# Tuning a nanobody against a cupin protein

The target is a cupin domain-containing protein from Pseudomonadota, possibly one domain of a longer chain.

Target sequence: MSNLFDDLPRQADAELFTELLARDGLRIERIVSTGQSTPADQPYDQEHDEWVLLVKGAARLWIEGDGERDLRPGDHLLIPARRRHRVLWTPPDEPTVWLAIHLG

The site is made of β-strands and neighbouring loops, and mixes charged, polar and hydrophobic side chains. The binder is a nanobody, which meets it with three loops, CDR1, CDR2 and CDR3.

Starting nanobody: QVQLVESGGGLVQPGGSLRLSCAASGFTVYTYEMYWVRQAPGKGPEWLSHMGAFSNSIKYTDSVKGRFTISRDNAKNTLYLQMNSLKPDDTAVYYCVALNPGILIKFYWGQGTQVTVSS

In silico complex, binder last:
């Protein structure tokens, strides 16, 4: 038994990624942000769907075709394969915790 | 803690072969984008080969096609680069690089292994 809120730093130099489960076609991870954001000149896309849930903290997310949105705890979405996106902001003074499910 | 540890470098004569290994821990290699990158003295990094997450998709840069082969052993959580027909121009530090794709991108680099091709 483990808890997504175990061992949360108040600040870190970069996002922290913890693999919770990996199977053929599936990866589940915890992501912790402490103010990091996606660089403006490198929006991400990927070849696989990703489902994300914001569990603690806050974020501002841009998704190509959908625009910007603010996320609060309990918010979730599917980021479709090859859809460009950026995390624009996370609070620098508290941890933001994401649960991400990668569908390969 | 994500770690990538390269091994298998060394001194080899032109025309020789080497096999590089990248032992990964803290994540499952099959689920990350995996790359081999080299950096020769006085040059910028050259991205040589890529193996896709959740797939067997493989790409190579033109300078190594036909000579280098990337592969992955999921049971050992290890990435390989088989290098054949080595040339002096292949002399470089070789890095294993993992990309965590998704809502937040993260690159992880190994410490590198030196390959020297000289008579």
């Amino acid at each position: 038994m483990s808890n997504l809120f175990d061992d949360l730093p108040r600040q870190a130099d970069a996002e922290l990624f913890t693999e919770l489960l990996a199977r053929d076609g599936l990866r589940i991870e915890r992501i912790v942000s402490t103010g990091q954001s996606t660089p403006a000149d490198q929006p991400y896309d990927q070849e696989h769907d990703e489902w994300v849930l914001l569990v603690k903290g806050a974020a501002r997310l841009w998704i190509e075709g959908d625009g910007e949105r603010d996320l609060r705890p309990g918010d979730h979405l599917l980021i479709p394969a090859r859809r460009r996106h950026r995390v624009l902001w996370t609070p620098p003074d508290e941890p933001t915790v994401w649960l991400a499910i990668h569908l390969g | 803690q994500v770690q990538l540890v390269e091994s298998g470098g060394g001194l080899v004569q032109p025309g020789g072969s080497l096999r590089l290994s990248c032992a990964a821990s803290g994540f499952t290699v099959y689920t990350y984008e995996m790359y081999w990158v080299r950096q020769a003295p006085g040059k910028g990094p050259e991205w040589l080969s890529h193996m896709g997450a959740f797939s067997n998709s493989i790409k190579y840069t033109d300078s190594v096609k036909g000579r280098f082969t990337i592969s992955r052993d999921n049971a050992k959580n290890t990435l390989y680069l088989q290098m054949n027909s080595l040339k002096p121009d292949d002399t470089a530090v070789y890095y294993c690089v993992a990309l965590n794709p998704g809502i937040l991108i993260k690159f992880y680099w190994g410490q590198g292994t030196q390959v020297t091709v000289s008579s």

All structures and binding effects here are computed, not measured. Numbering runs sequentially along each chain and follows no antibody scheme. Each candidate carries mutations in the nanobody and is compared with the working design, the best one so far.

## F54N

Q: How is binding affected by F54N?

A: Very negatively, the prediction says. In CDR2, Phe54 rests against the target's Gly25, Leu26, Arg27, His48, His102 and Gly104. With asparagine, the binder cannot be placed reliably. A small polar amide probably cannot replace the ring's broad surface, so Phe54 stays.

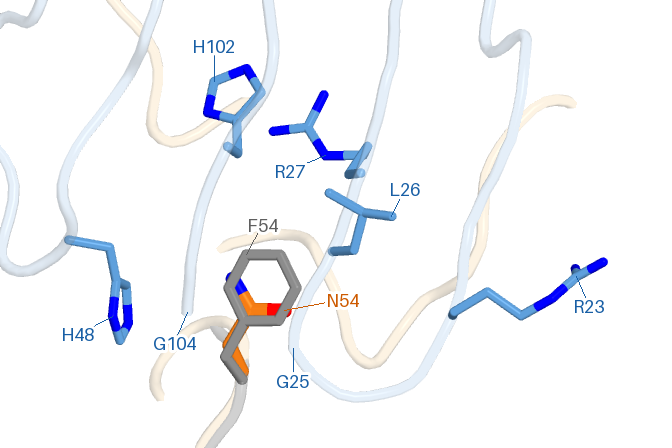
F54N laid onto the earlier pose near target Gly25, Arg27 and His48, with the old side chain gray, the new one orange and target residues blue. Each close-up shows one of several predicted models, with close polar atoms joined by dashes; some don't hold up in repeat predictions, and the text doesn't count them.

## T28V/Y32K/N100H

Q: Does T28V/Y32K/N100H sacrifice binding strength?

A: Yes, a great deal of predicted strength is lost. In CDR1, Thr28 hydrogen-bonds to target Glu19 and Tyr32 leans on target Arg27; in CDR3, Asn100 bonds to target Arg27 and Glu29. The candidate has no dependable pose. Valine lacks threonine's hydroxyl and lysine may repel the arginine, but the blame cannot be divided.

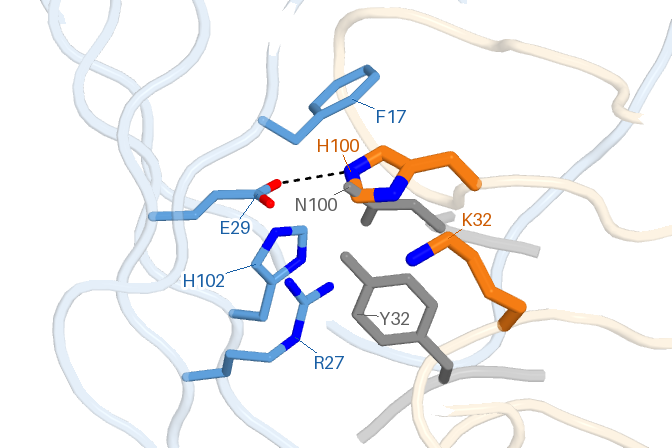
N100H and Y32K with target Phe17, Arg27 and Glu29.

## F27I

Q: True or false: the F27I candidate binds less tightly than the working design.

A: False; predicted binding is roughly equal. Either residue at this CDR1 position only grazes target Glu19. Elsewhere, the binder's Tyr32 gains a hydrogen bond to target Arg27, while its Asn100 slips off target Phe17. The working design stands.

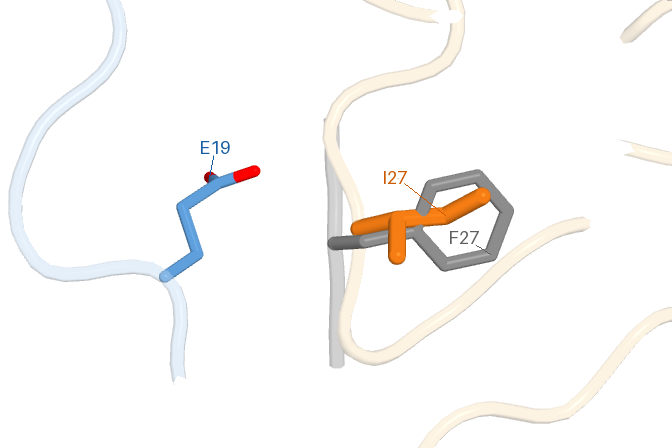
F27I beside target Glu19.

## P101L

Q: If P101L were adopted, would it be worth keeping for binding purposes?

A: Yes, modelled binding improves greatly. In CDR3, Pro101 only brushes the target's Arg27, Gln46 and His102, whereas leucine settles against target Tyr44 and Gln46. Its longer hydrophobic side chain seems to reach surface that proline leaves uncovered, and freeing the backbone may help too. P101L joins the working design.

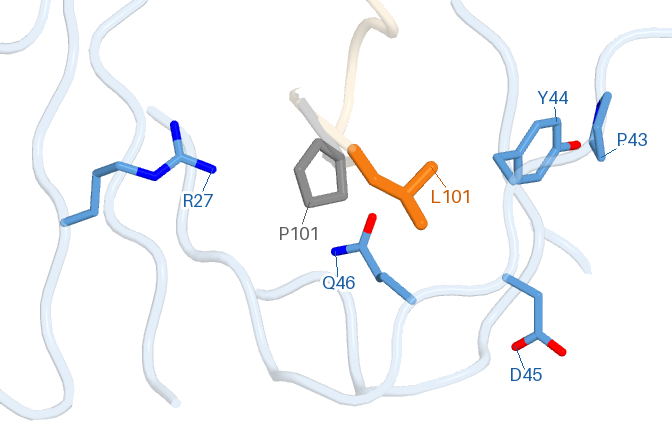
P101L with target Arg27, Tyr44 and Gln46.

## I105Q

Q: What happens to binding if we go with I105Q?

A: Nothing much, by prediction. In CDR3, Ile105 touches target Gln42 and Tyr44. Glutamine keeps only Gln42, and the binder's Leu101 also loses Tyr44. Those contacts apparently can be spared here, but nothing is gained, so isoleucine remains.

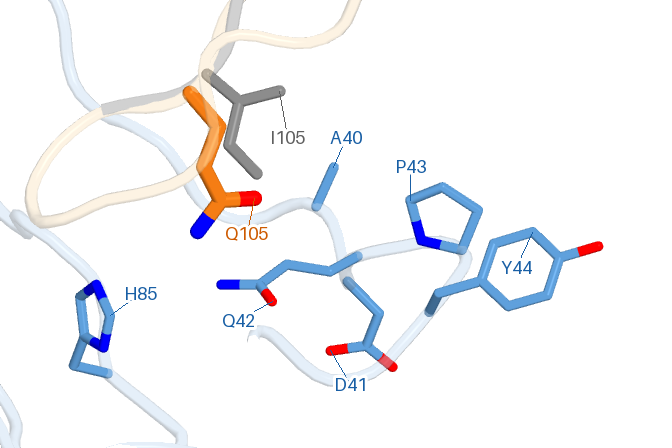
I105Q with target Gln42, Tyr44 and His85.

## T31Y/F54G

Q: Does T31Y/F54G leave binding better or worse than in the working design?

A: Far worse, as computed. In CDR1, Thr31 hydrogen-bonds to target Arg27 through both backbone and side chain. Tyrosine is much bulkier, while glycine strips away the Phe54 ring that covers target Gly25 and Leu26. Either could explain why no trustworthy pose emerges.

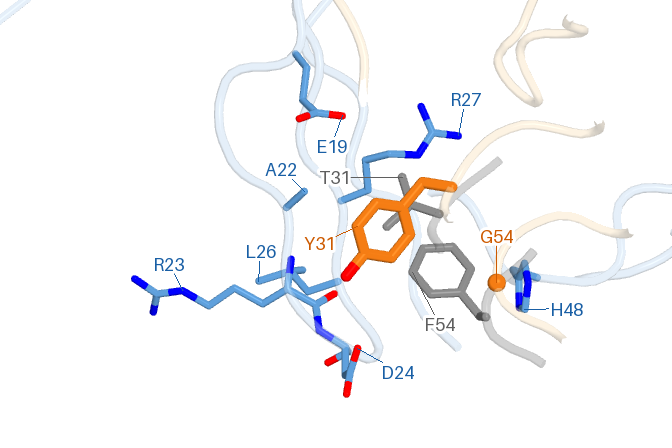
T31Y and F54G with target Asp24, Leu26, Arg27 and His48.

## G102R/I103N/K106F

Q: How is binding affected by G102R/I103N/K106F?

A: Predicted binding falls sharply. In CDR3, Gly102 makes a backbone hydrogen bond to target His85, and Lys106 lies on target Phe17. Ile103 occupies a largely hydrophobic pocket lined by the target's Val52, Leu61, Ile79, Val87 and Trp98. The candidate's placement is uncertain. Arginine may crowd the loop and asparagine may suit the pocket poorly, though neither is tested alone.

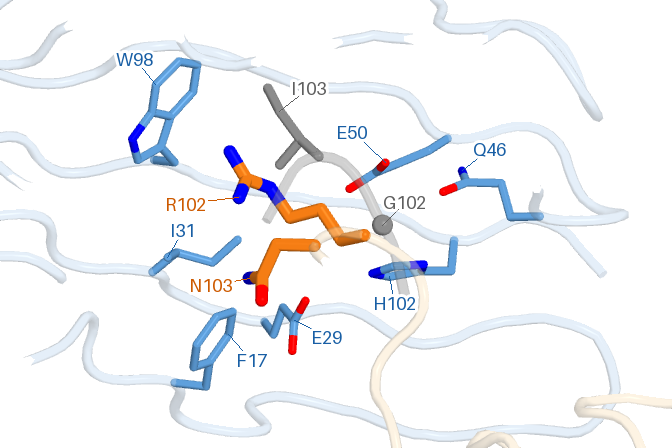
I103N and G102R laid onto the earlier pose, with target Ile31, Glu50 and Trp98.

## T31Y/F54M/Y108R

Q: Does T31Y/F54M/Y108R sacrifice binding strength?

A: Yes, heavily in the model, which finds no convincing pose. Thr31's hydroxyl, a partner for target Arg27, is gone again, and flexible methionine replaces the flat Phe54 ring. Tyr108 in CDR3 hardly reaches target Phe17, so the other mutations are likelier culprits.

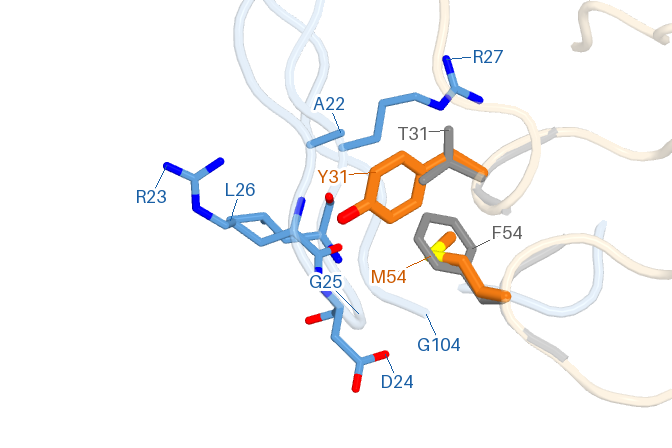
F54M and T31Y laid onto the earlier pose, with target Gly25, Leu26 and Arg27.

## I103V/L104Y/F107G

Q: True or false: the I103V/L104Y/F107G candidate binds less tightly than the working design.

A: True, it is predicted to bind less tightly. Valine keeps Ile103's backbone bond to target Glu50 but stops packing against Glu50, Leu61 and Val87.

Next door, Leu104 touches the target's Glu15, Phe17 and Val87. Tyrosine adds Ile31, Ser33, Gln36 and Trp98, hydrogen-bonding to Ser33 and the Gln36 backbone. Position 107 has no lasting contact either way. An underfilled pocket or a loop loosened by glycine may outweigh those gains, and the set is dropped.

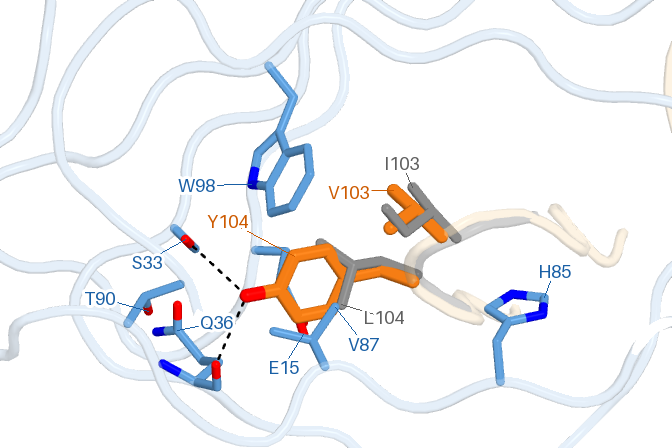
I103V and L104Y with target Ser33, Gln36, Val87 and Trp98.

## F54Y/L101A

Q: If F54Y/L101A were adopted, would it be worth keeping?

A: No, computed binding declines steeply, and the pose becomes unreliable. Alanine gives up most of the side chain that Leu101 lays on target Tyr44 and Gln46. Tyrosine keeps the ring at 54 but adds a hydroxyl, whose own effect cannot be separated out.

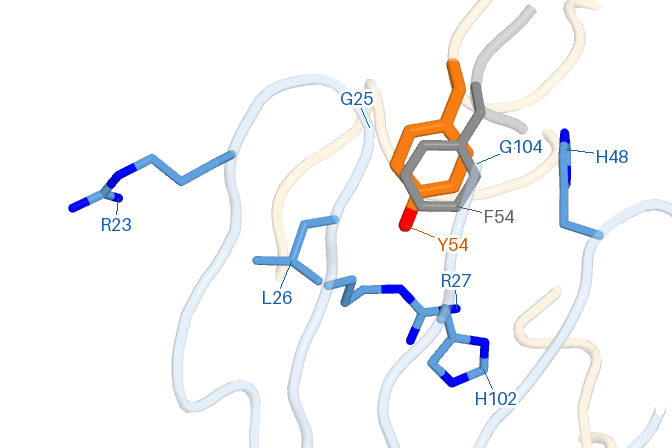
F54Y with target Gly25, Leu26, His48 and His102.

## L101I/L104P

Q: What happens to binding if we go with L101I/L104P?

A: It is expected to get much weaker. Ile101 keeps target Tyr44 and Gln46 and adds Asp45. Pro104 trades target Val87 for Ile31, and the binder's Ile103 no longer packs against target Glu50. These modest shifts do not explain so large a loss; proline or β-branched isoleucine may strain the loop.

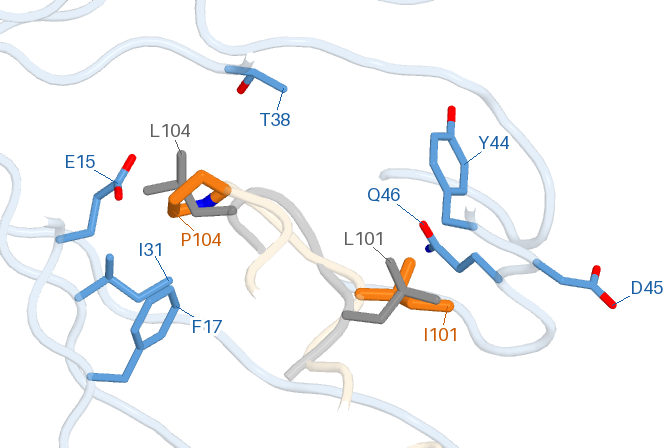
L104P and L101I with target Phe17, Ile31, Tyr44 and Gln46.

## F54Y/N100R/I105G

Q: Does F54Y/N100R/I105G leave binding better or worse?

A: Much worse, according to the prediction, with no settled pose. Asn100 hydrogen-bonds to target Arg27 and Glu29, and a long, positive arginine may fit badly beside Arg27. Glycine removes the side chain that meets target Gln42 and Tyr44. Tyr54 again appears in a losing combination, without being isolated.

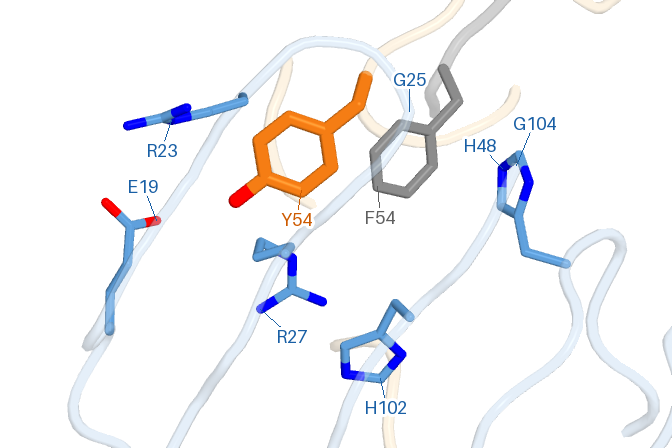
F54Y with target Gly25, Arg27, His48 and His102.

## L104F/K106R

Q: How is binding affected by L104F/K106R?

A: Positively, in the model. Phe104 retains leucine's contacts with the target's Glu15, Phe17 and Val87, and extends to Ile31, Ser33, Gln36 and Trp98. Arg106 stays on target Phe17, as lysine did, and adds a hydrogen bond to the Glu15 backbone.

The ring covers the same residues as Tyr104 did, now with the binder's Ile103 and Phe107 intact. Fuller packing and the new bond may both contribute, and both mutations enter the working design.

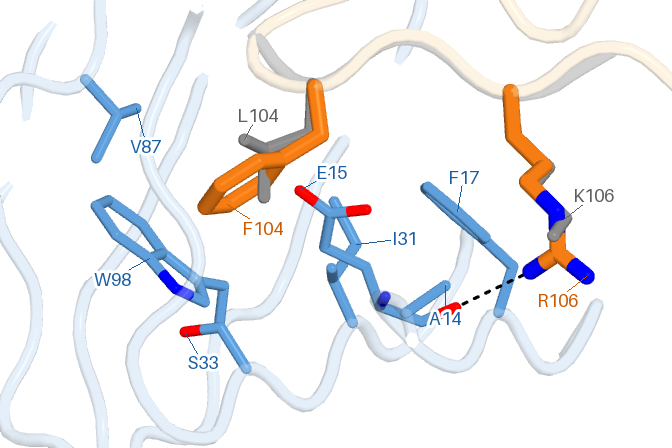
L104F and K106R with target Glu15, Phe17, Ile31 and Trp98.

## I103R

Q: Does I103R sacrifice binding strength?

A: Yes, the predicted loss is large, and no credible pose remains. This mutation tests the pocket position alone. Although target Glu50 is close, arginine would have to bury a long, charged side chain among the target's Val52, Leu61, Ile79, Val87 and Trp98, which probably costs too much.

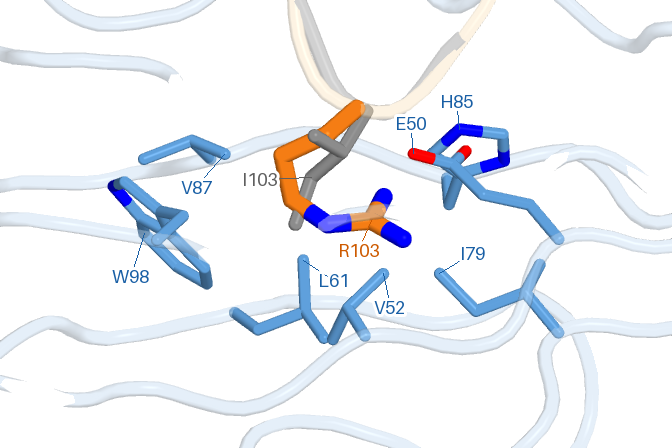
I103R with target Glu50, Val52, Leu61, Ile79 and Trp98.

## I105Q with Phe104 and Arg106 in place

Q: True or false: I105Q now makes the nanobody bind less tightly.

A: False; modelled binding is about the same. Glutamine touches target Tyr44 just as isoleucine does, while the binder's Phe104 loses target Gln36. Position 105 again seems to tolerate a polar side chain, and the working design is unchanged.

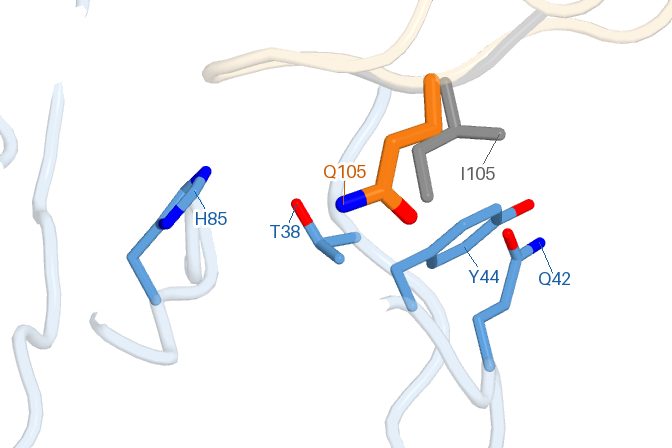
I105Q with target Thr38, Gln42 and Tyr44.

## G102H/F104N/I105L

Q: If G102H/F104N/I105L were adopted, would it be worth keeping?

A: No, predicted binding drops a long way, and the binder's position is in doubt. Histidine adds bulk where Gly102 bonds to target His85, and asparagine removes the ring lying against target Phe17, Ile31 and Trp98. Leucine beside target Tyr44 looks the mildest change, though none is isolated.

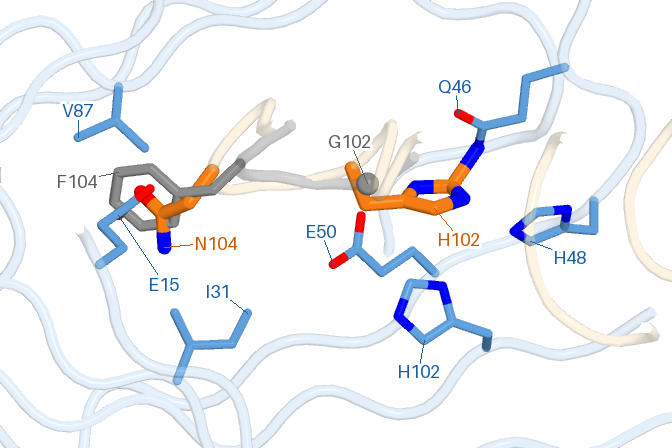
F104N and G102H with target Ile31, Gln46, Glu50 and Val87.

## F27Y/F54I

Q: What happens to binding if we go with F27Y/F54I?

A: It weakens greatly in the calculation. Tyr27, like phenylalanine, only skims target Glu19. Ile54 holds the target's Gly25, His48, His102 and Gly104 but lets go of Leu26 and Arg27.

CDR1 changes too: Tyr30 leaves target Asp24, hydrogen bond included, for Arg23, and Thr31 loses its side-chain bond to target Arg27. Losing the ring at 54 plausibly unsettles both loops, though F27Y may share the blame.

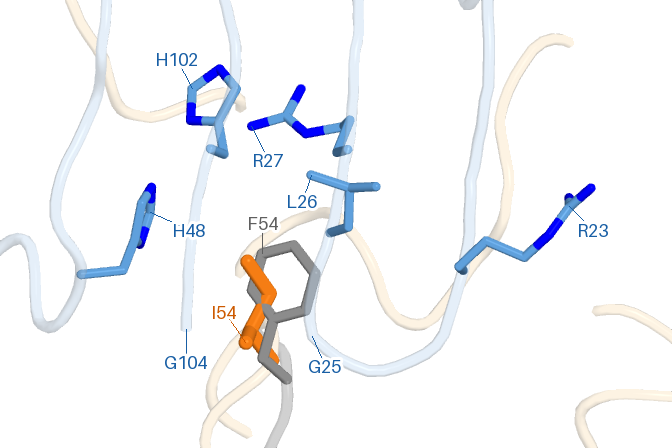
F54I with target Gly25, Leu26, Arg27 and His48.

## I105Q/F107Y

Q: Does I105Q/F107Y leave binding better or worse?

A: Neither; predicted binding looks about equal. Gln105 keeps target Tyr44, and the binder's Phe104 again loses target Gln36. Neither ring at 107 holds a steady contact, so the added hydroxyl appears to offer nothing. Neither mutation is kept.

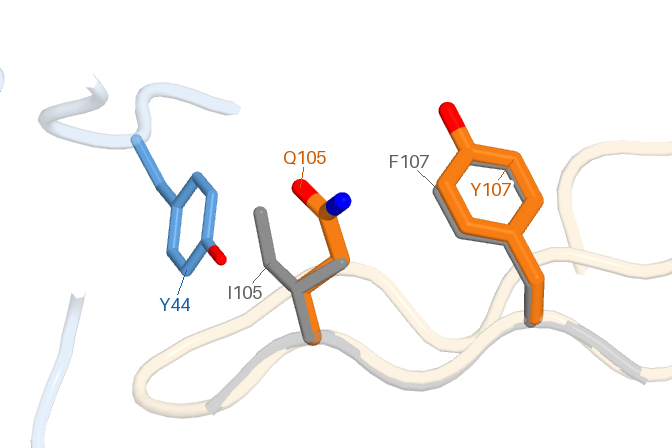
I105Q and F107Y with target Tyr44.

## Y30Q/F54W/N56Y

Q: How is binding affected by Y30Q/F54W/N56Y?

A: Positively, by prediction. Trp54 keeps all of phenylalanine's contacts, adds target Asp24 and hydrogen-bonds to the backbone of target Arg23. Gln30 preserves tyrosine's hydrogen bond to target Asp24 but not its packing. In CDR2, Asn56 has no stable partner, whereas Tyr56 lies against target Glu47 and His48.

Wider aromatic coverage probably helps, although no mutation can take sole credit. All three are carried forward.

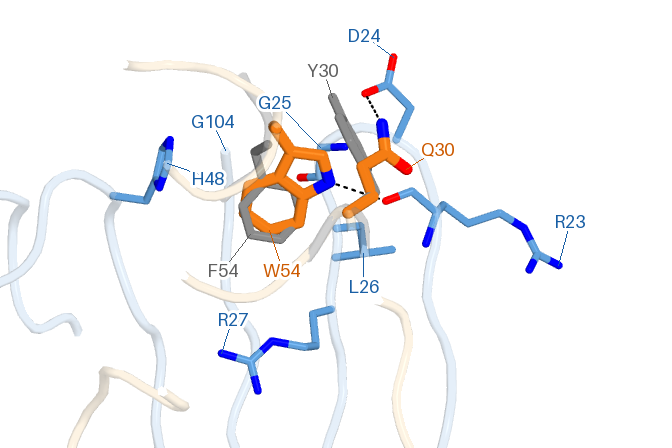
F54W and Y30Q with target Arg23, Asp24, Arg27 and His48.

## The resulting design

The best design overall carries Y30Q/F54W/N56Y/P101L/L104F/K106R. It is predicted to bind far better than the starting nanobody, with a confidently modelled interface.

Final sequence: QVQLVESGGGLVQPGGSLRLSCAASGFTVQTYEMYWVRQAPGKGPEWLSHMGAWSYSIKYTDSVKGRFTISRDNAKNTLYLQMNSLKPDDTAVYYCVALNLGIFIRFYWGQGTQVTVSS

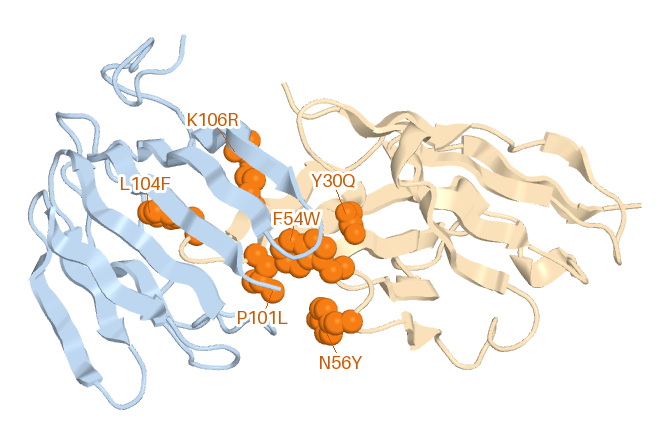
The whole final complex, with the target pale blue, the binder pale orange and side chains that differ from the start as orange spheres.

## What this target wants

The predictions favor a CDR3 with well-fitted hydrophobic side chains. Ile103 fills the target pocket of Val52, Leu61, Ile79, Val87 and Trp98 while its backbone bonds to Glu50. Leu101, the only mutation shown to help alone, covers target Tyr44 and Gln46. Phe104 spreads over target Phe17, Ile31 and Trp98, and comes paired with Arg106, which bonds to the target's Glu15 backbone.

In CDR2, they favor a large ring at 54 over target Gly25, Leu26 and His48: phenylalanine, or tryptophan in company with Gln30 and Tyr56. Tyrosine at 54 appears only in losing combinations.

Hydrogen bonds complete the modelled interface: binder Thr28 to target Glu19, Gln30 to Asp24, the Thr31 backbone to Arg27, Asn100 to Arg27 and Glu29, and the Gly102 backbone to His85. Binder positions 27, 105 and 107 accept isoleucine, glutamine and tyrosine, respectively, without predicted benefit.

The clearest things to avoid are a small polar residue at binder position 54 and arginine at 103. With less certainty, since the evidence comes from combinations, the predictions also disfavor bulk at 31, 100 or 102, shrinking 101 or 103, and proline or asparagine at 104.